Student: What surface does this antibody Fv cover on its target, an HPt domain-containing protein from Bacteroidota?

Target: MKTDLTYLKNMSAGNKELVVEMIGIFKTQVEEFVEDMNHLYDTQQYEALGKLAHKAKSSISIMGLNDLATELKSFENMAKAGIEPEKYPAFIARFREETAEAVDELEEVSNNIDIYF

Starting Fv: VH: EVQLQESGPSLVKPSQTLSLTCSVTGDSVSSNQRSWIRKFPGNKLEYMGYIYLRGRTKYHPSLKSRISITRDTSKNQYYLQLNSVTTEDTATYYCASDDLYVWGAGTTVTVSS VL: DIVLTQSPATLSVTPGDSVSLSCRASQSVLEEFHWYQQKSHESPRLLIKYVTELMSGIPSRFSGSGSGTDFTLSINSVETEDFGMYFCQQSLFGSATFGGGTKLEIK

Co-folded model of the target and the binder:
């Protein structure tokens, strides 16, 4: 699995309803992040795009997507410096793809919560 | 340099709607997440909610049924509406941005008959 | 909801003393943890973001430490300008919850 449930298990302390709610919040947030990243790129607001990447990293880390969090940190630094903007669309597309895969995993967890928690 | 300034009434009667304006200078109101925070008597701070870059909003669960945050890009302002106020809504209201780094000076609103 | 509990509620000190203010989170907030100062009749001022990052213009006598659920703001040799309220705040999942505050006052 791309996701790691350790944080959710520790934080929930057996509260399965809380875990399902947090997965729902994550699903909504990643859709918003992708839309906002594309908007900020299209309007050339690269410093704001870097700040958004930082916020996305927080949500990504909660779900244990450590490799993507590392990539978001790198993207944050590039965007804040305005370096190599021709590479940003490929990163945003990859972020969308990887978070979609994570959402699919987390939907399985949410639908079968008693198996995972 | 980004600056925020709150404006609105200092007195509102119970059951009315509290309406506040935050005027933004130094950037576009739509280029940053814009937040409302209030400080109650007794120094408790409450994050009320925000309006995000593309106009989406998120509100504190306890306020969700009566709060609205909107903006007007032509005036470079964003707004707080809080419906059906009670004396418990008496507070100093702040607008804030940039992950709560930039704050307005605050405006005190008293809810009283 | 994540609850932040600050202690002590009040610290009475003499200028020159070194102090520590505590904030405990009800669940891990990772590194999404920040400290604010608010003096009378002023808006809150961000002192430290992400546990340890001192904001520009904040004196080096301020420092932050901690991880997960337990966080500390330290002031090495308190100056008269430091008296006021101190709030902790978490920003996990883009939320914001403030602690109840610690009042730092002159003894």

Tutor: A mostly helical one, with an acidic patch (E32, E35, D36), a basic patch (K51, K55) and nonpolar side chains such as M22 and I62. Binder residues carry HC or LC for heavy or light chain, unmarked residues are the target's, and numbering is sequential along each chain. All structures and binding changes here are computed, not measured.

Student: What about HC Y52R with HC R54N? The tyrosine rests on D36, and the arginine touches E35 and H39 and salt-bridges D36.

Tutor: The calculation disfavors them, so the starting design remains our baseline. HC N54 only hydrogen-bonds to E35. HC R52 pairs with E32 and D36 but sits near K55, whose like charge may repel it.

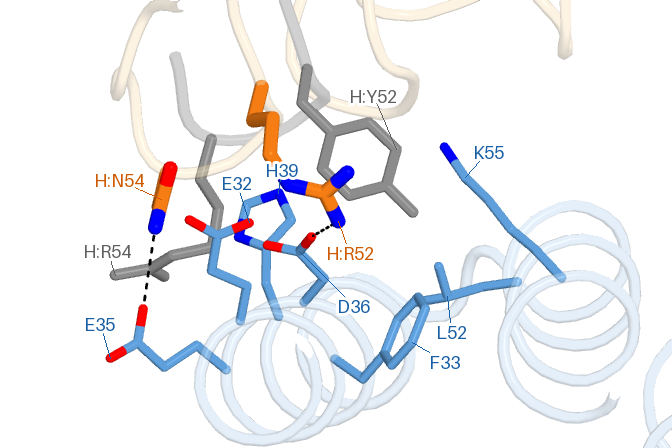
HC Y52R and HC R54N near E32, E35, D36 and K55, with old side chains gray, new ones orange and target residues blue. In every panel, a dashed line is a polar contact in that particular model; the text goes by what most predictions agree on, which may be fewer bonds.

Student: And HC R56K with LC F93Q? The arginine pairs with E32 and D36, and the phenylalanine contacts M22, Q29, S59 and I62.

Tutor: Predicted binding hardly moves, and ties aren't kept. HC K56 pairs only with E32. LC Q93 touches M22, I25 and I62 and hydrogen-bonds to the M22 backbone, perhaps compensating for the ring.

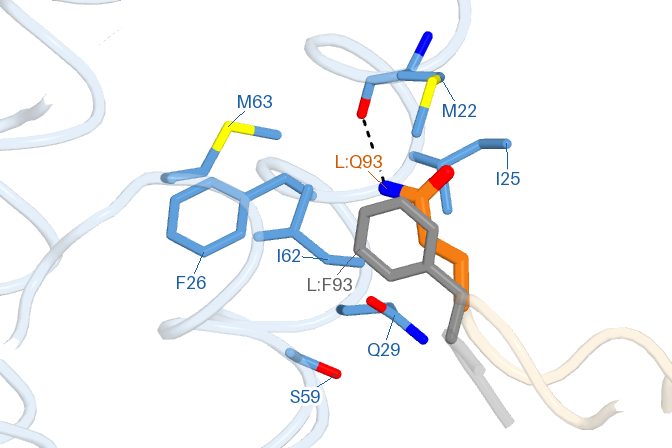
LC F93Q among M22, I25, Q29 and I62.

Student: HC L53 lies against L40, and LC L92 against I62. What do HC L53V and LC L92H do?

Tutor: That variant is expected to be a weaker binder. Both contacts survive and the valine adds H39, so the contacts don't explain the decline.

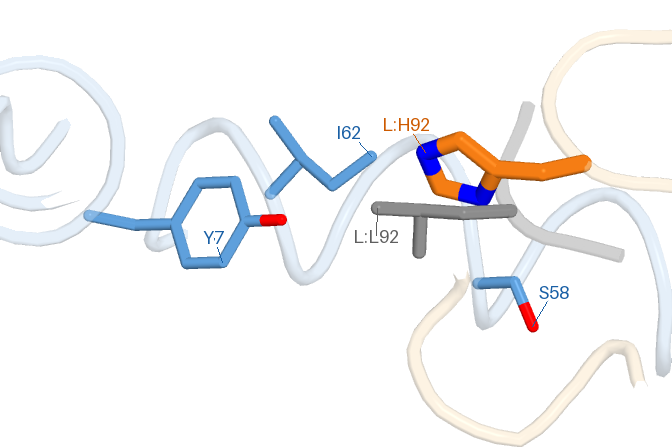
LC L92H beside Y7, S58 and I62.

Student: How about HC D98G with LC S28M? The aspartate pairs with K51, and the serine's backbone hydrogen-bonds to Y7.

Tutor: They are predicted to destabilize the complex. The methionine keeps that bond and leans on Y7, but glycine loses K51, and HC D99 lets go of K55. Those lost CDR-H3 salt bridges are the likely cost.

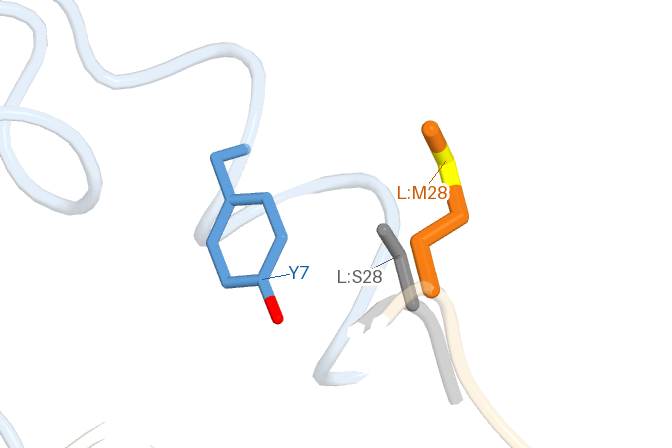
LC S28M next to Y7.

Student: What if HC D98N and HC D99N replace the acids facing K51 and K55?

Tutor: The calculation strongly disfavors this step and gives no reliable binding arrangement. Asparagine has roughly aspartate's shape without its charge, which suggests that the lysines need a negative partner.

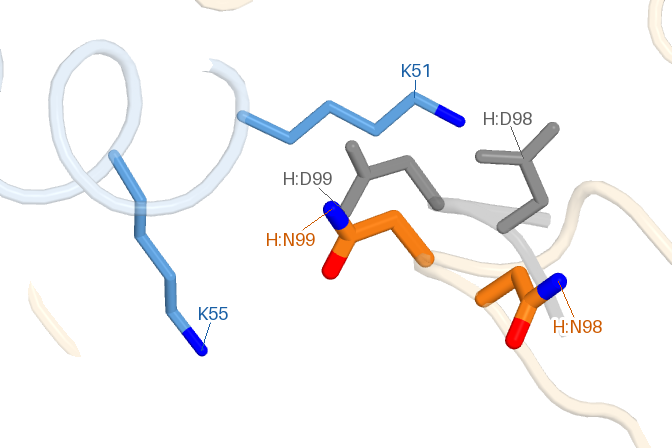
HC D98N and HC D99N with K51 and K55.

Student: And HC Y52F with LC L92I, where the old residues touch D36 and I62 respectively?

Tutor: Expected binding is about the same. Both contacts persist, with the phenylalanine adding L52 and the isoleucine Y7. The tyrosine's hydroxyl seems dispensable.

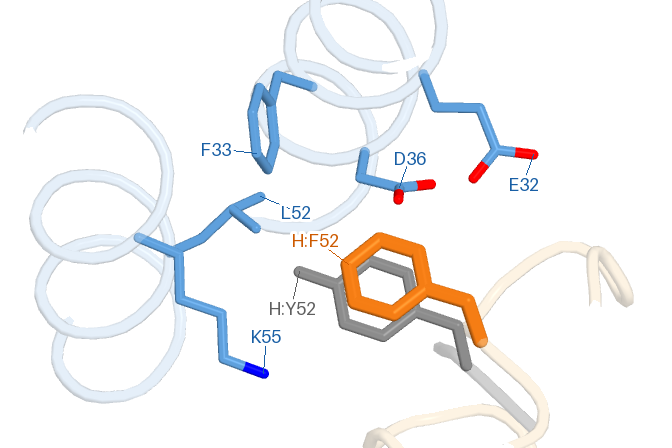
HC Y52F near D36 and L52.

Student: HC D99N alters the partner of K55, and LC F93Y the ring against M22, Q29, S59 and I62. What follows?

Tutor: A far weaker binder is expected, and its placement is too uncertain to read contacts. Removing the charge facing K55 is again a plausible cause, though the added hydroxyl could contribute.

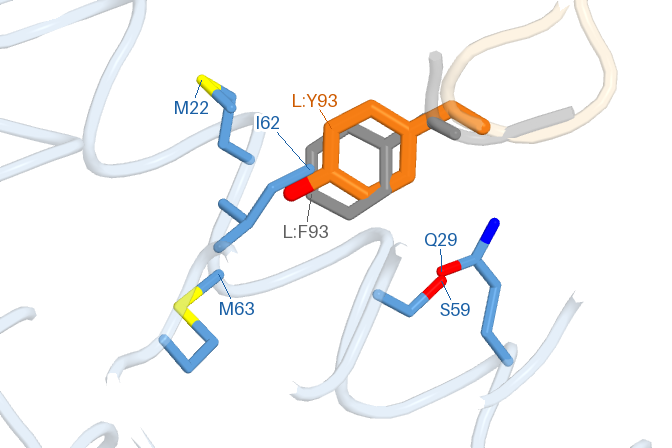
LC F93Y with M22, Q29, S59 and I62.

Student: What of LC S28W and LC E32L? The serine's backbone bonds to Y7, and the glutamate rests on S58.

Tutor: They are predicted to destabilize the complex greatly, leaving no trustworthy geometry. Tryptophan may crowd CDR-L1, or leucine may suit the polar S58 poorly; this step can't separate the two.

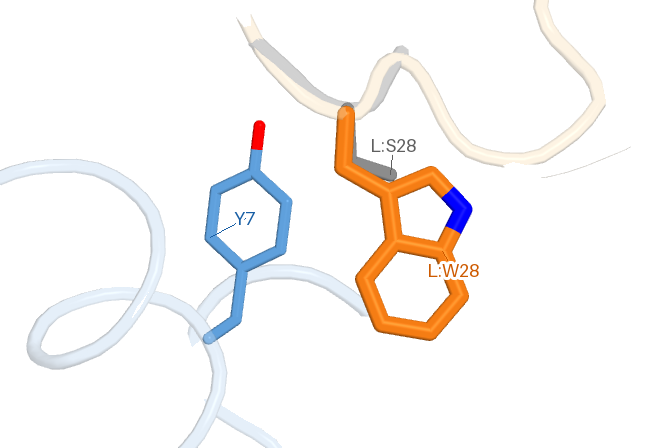
LC S28W beside Y7, with the variant laid onto the earlier design's pose.

Student: LC L30 contacts Y7, and LC L92 contacts I62. How do LC L30W and LC L92N fare?

Tutor: The pair is disfavored by the calculation. Tryptophan reaches both Y7 and I62, but asparagine only grazes I62. Looser packing from LC 92 may outweigh what the ring adds.

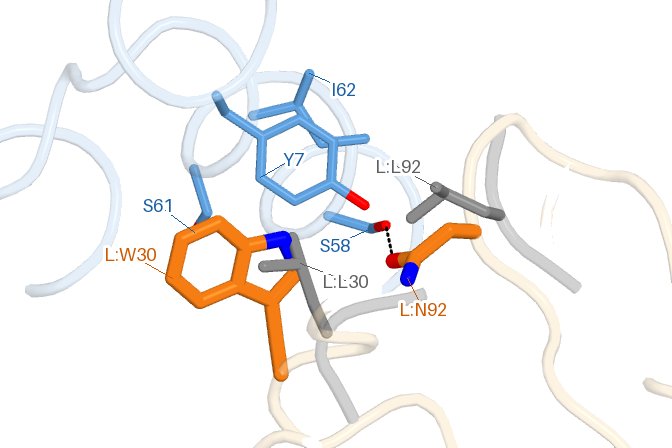
LC L30W and LC L92N around Y7 and I62.

Student: And HC R54I with HC D98E? The arginine spans E35, D36 and H39, while the aspartate pairs with K51.

Tutor: The calculation has no real preference. Isoleucine lies against D36, H39 and L40, the glutamate finds no lasting partner, and HC K58 gains a salt bridge to E32. Both original salt bridges therefore look replaceable.

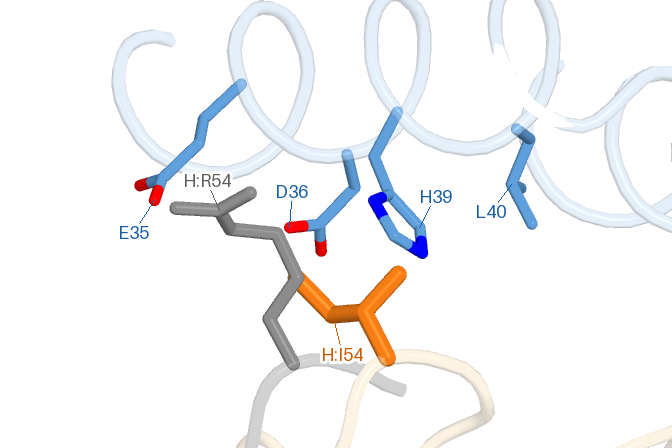
HC R54I near D36, H39 and L40.

Student: What about LC Q27R and LC S28R, at positions touching M11 and Y7 respectively?

Tutor: Predicted stability is essentially unchanged. LC R27 adds L18, and LC R28 lies along Y7 while keeping the backbone bond. These extra contacts apparently bring little net benefit.

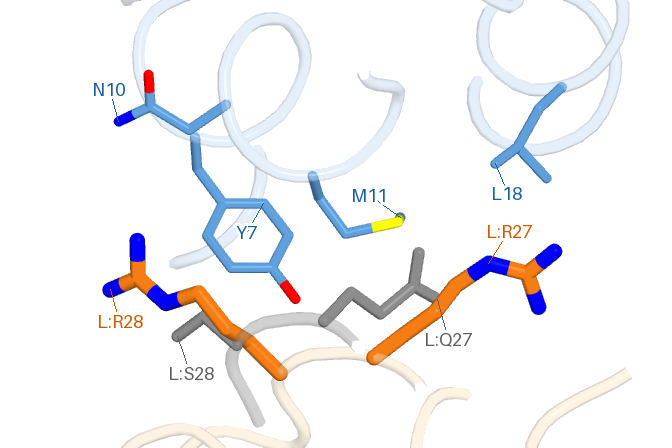
LC Q27R and LC S28R with Y7, M11 and L18.

Student: And HC Y101E with LC F93M? The tyrosine has no consistent target contact, and the phenylalanine meets M22, Q29, S59 and I62.

Tutor: This is expected to be a stronger binder, and both edits enter the baseline. LC M93 settles against I25, F26 and I62, retaining the backbone bond to Q29. A flexible side chain may fit this nonpolar patch better than a rigid ring. HC E101 has no steady partner but could help through longer-range attraction to the lysines, so neither edit earns sole credit.

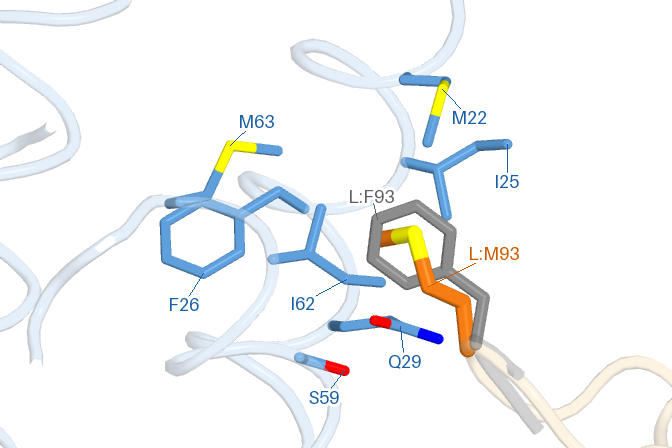
LC F93M among I25, F26, Q29 and I62.

Student: In this baseline, HC R56 pairs with E32 and D36, and LC L30 touches Y7 and I62. What do HC R56K and LC L30V do?

Tutor: They leave predicted binding much as it was. The lysine's salt bridge shifts to E35, and valine keeps only Y7. The acidic patch seems to accept either positive side chain here.

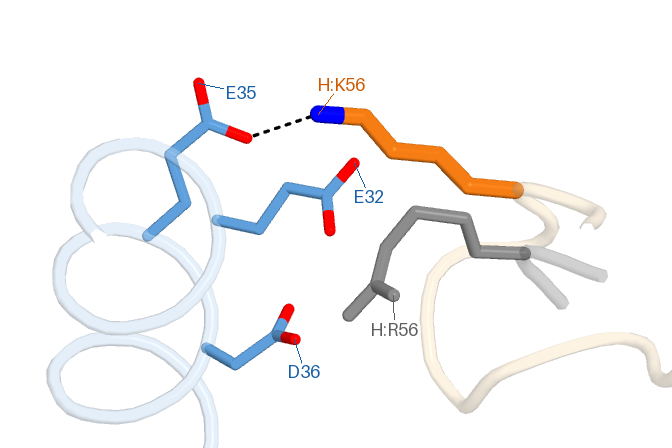
HC R56K facing E32, E35 and D36.

Student: How about LC S28F and LC L92W, replacing residues that sit against Y7 and I62 respectively?

Tutor: That design is expected to be a much weaker binder. Both rings keep those partners and reach M11, and tryptophan adds M22, while LC Q27 loses M11. The bulk may distort the fit, so more contact need not help.

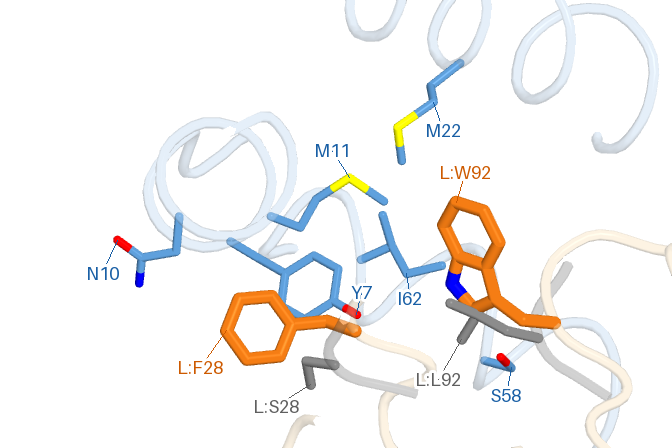
LC S28F and LC L92W with Y7, M11, M22 and I62.

Student: And HC D98E with LC M93L? The aspartate pairs with K51, and the methionine contacts I25, F26 and I62.

Tutor: The step is neither favored nor disfavored. Leucine touches S59 and I62, and HC E98 takes over K55 from HC D99. Having an acid on K55 may matter more than which position supplies it.

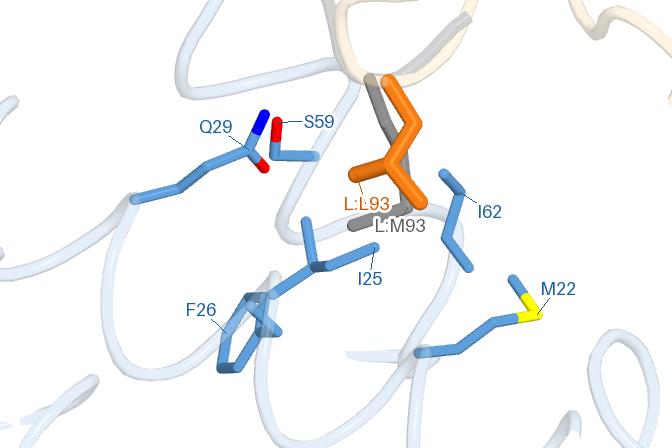
LC M93L near I25, F26, S59 and I62.

Student: HC R54 now pairs with E35 and D36 and touches H39, while LC L92 rests on I62. What about HC R54E and LC L92E?

Tutor: The complex is predicted to be about as stable. HC E54 hydrogen-bonds to H39, and LC E92 still reaches I62. A new salt bridge from HC K58 to E32 may offset those lost.

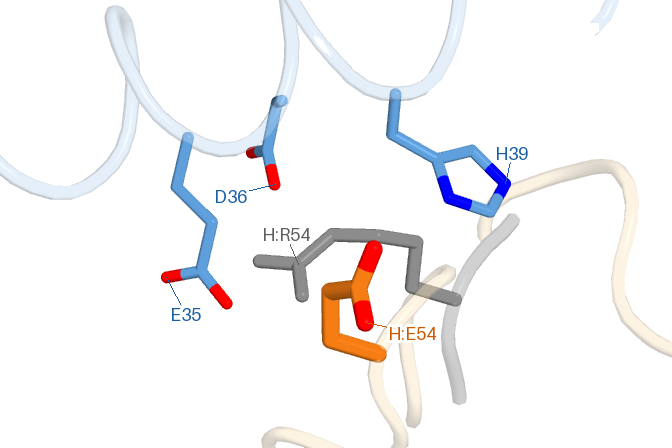
HC R54E beside E35, D36 and H39.

Student: What if HC R54N replaces that same arginine, alongside LC E31D at a position without steady contact?

Tutor: The calculation favors this step, and both edits join the baseline. HC N54 hydrogen-bonds to D36 and LC D31 brushes H54 and S58, but HC L53 and LC L30 lose packing, so the contacts don't readily explain the gain. HC R54N was disfavored alongside HC Y52R, which suggests that the accompanying changes matter.

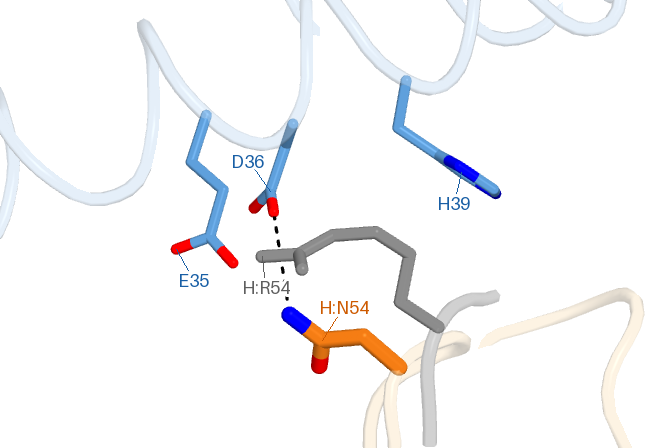
HC R54N with E35, D36 and H39.

Student: And HC S31R with HC L53Y? Both old residues graze Q45, and the leucine also skims L40.

Tutor: They are predicted to stabilize the complex, and both are kept. HC R31 lies against Q45, while HC Y53 covers D36 and H39 and hydrogen-bonds to D36. Elsewhere, HC N54 bonds to E35 and HC E101 pairs with K51. The longer side chains plausibly close gaps, though their contributions aren't separated.

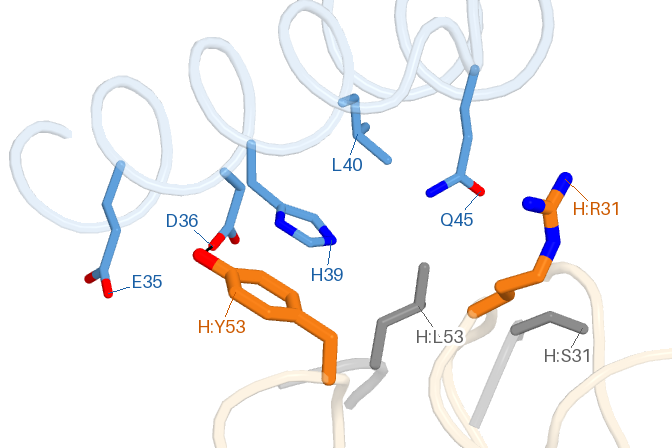
HC S31R and HC L53Y near D36, H39 and Q45.

Student: Which design comes out best overall?

Tutor: That one, which is expected to be a far stronger binder than the start. It carries HC S31R, HC L53Y, HC R54N, HC Y101E, LC E31D and LC F93M.

Final Fv: VH: EVQLQESGPSLVKPSQTLSLTCSVTGDSVSRNQRSWIRKFPGNKLEYMGYIYYNGRTKYHPSLKSRISITRDTSKNQYYLQLNSVTTEDTATYYCASDDLEVWGAGTTVTVSS VL: DIVLTQSPATLSVTPGDSVSLSCRASQSVLDEFHWYQQKSHESPRLLIKYVTELMSGIPSRFSGSGSGTDFTLSINSVETEDFGMYFCQQSLMGSATFGGGTKLEIK

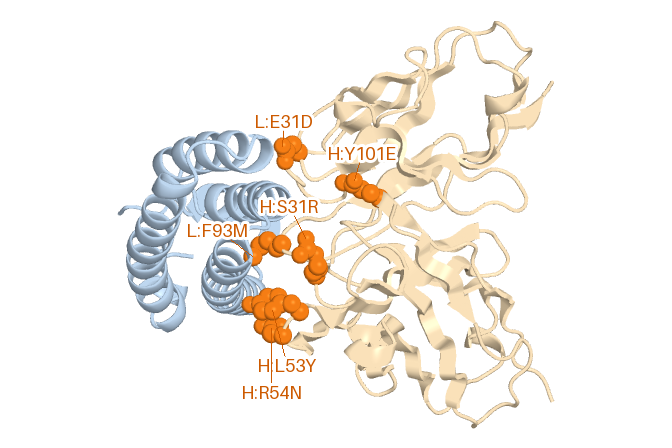
The whole final complex, with the target pale blue, the binder pale orange and side chains that differ from the start as orange spheres.

Student: So what does this target want from a binder?

Tutor: The predictions favor CDR-H3 acids facing the lysines, with HC D99 on K55 and HC E101 on K51. Across the acidic patch they favor aromatics at HC 52 and HC 53 and a positive charge at HC 56, with HC R31 reaching Q45. HC 54 needs no charge, and a hydrogen-bonding asparagine serves.

On the light chain, they favor flexible, nonpolar LC M93 against I25, F26 and I62, and a medium side chain such as leucine or isoleucine at LC 92. Polar LC D31 and LC E32 bond to H54 and S58, while the backbone of LC 28 holds Y7.

They disfavor neutralizing the CDR-H3 aspartates, arginine at HC 52, large aromatics at LC 28, and histidine, asparagine or tryptophan at LC 92. Because the edits come in pairs, each single-position preference remains an inference.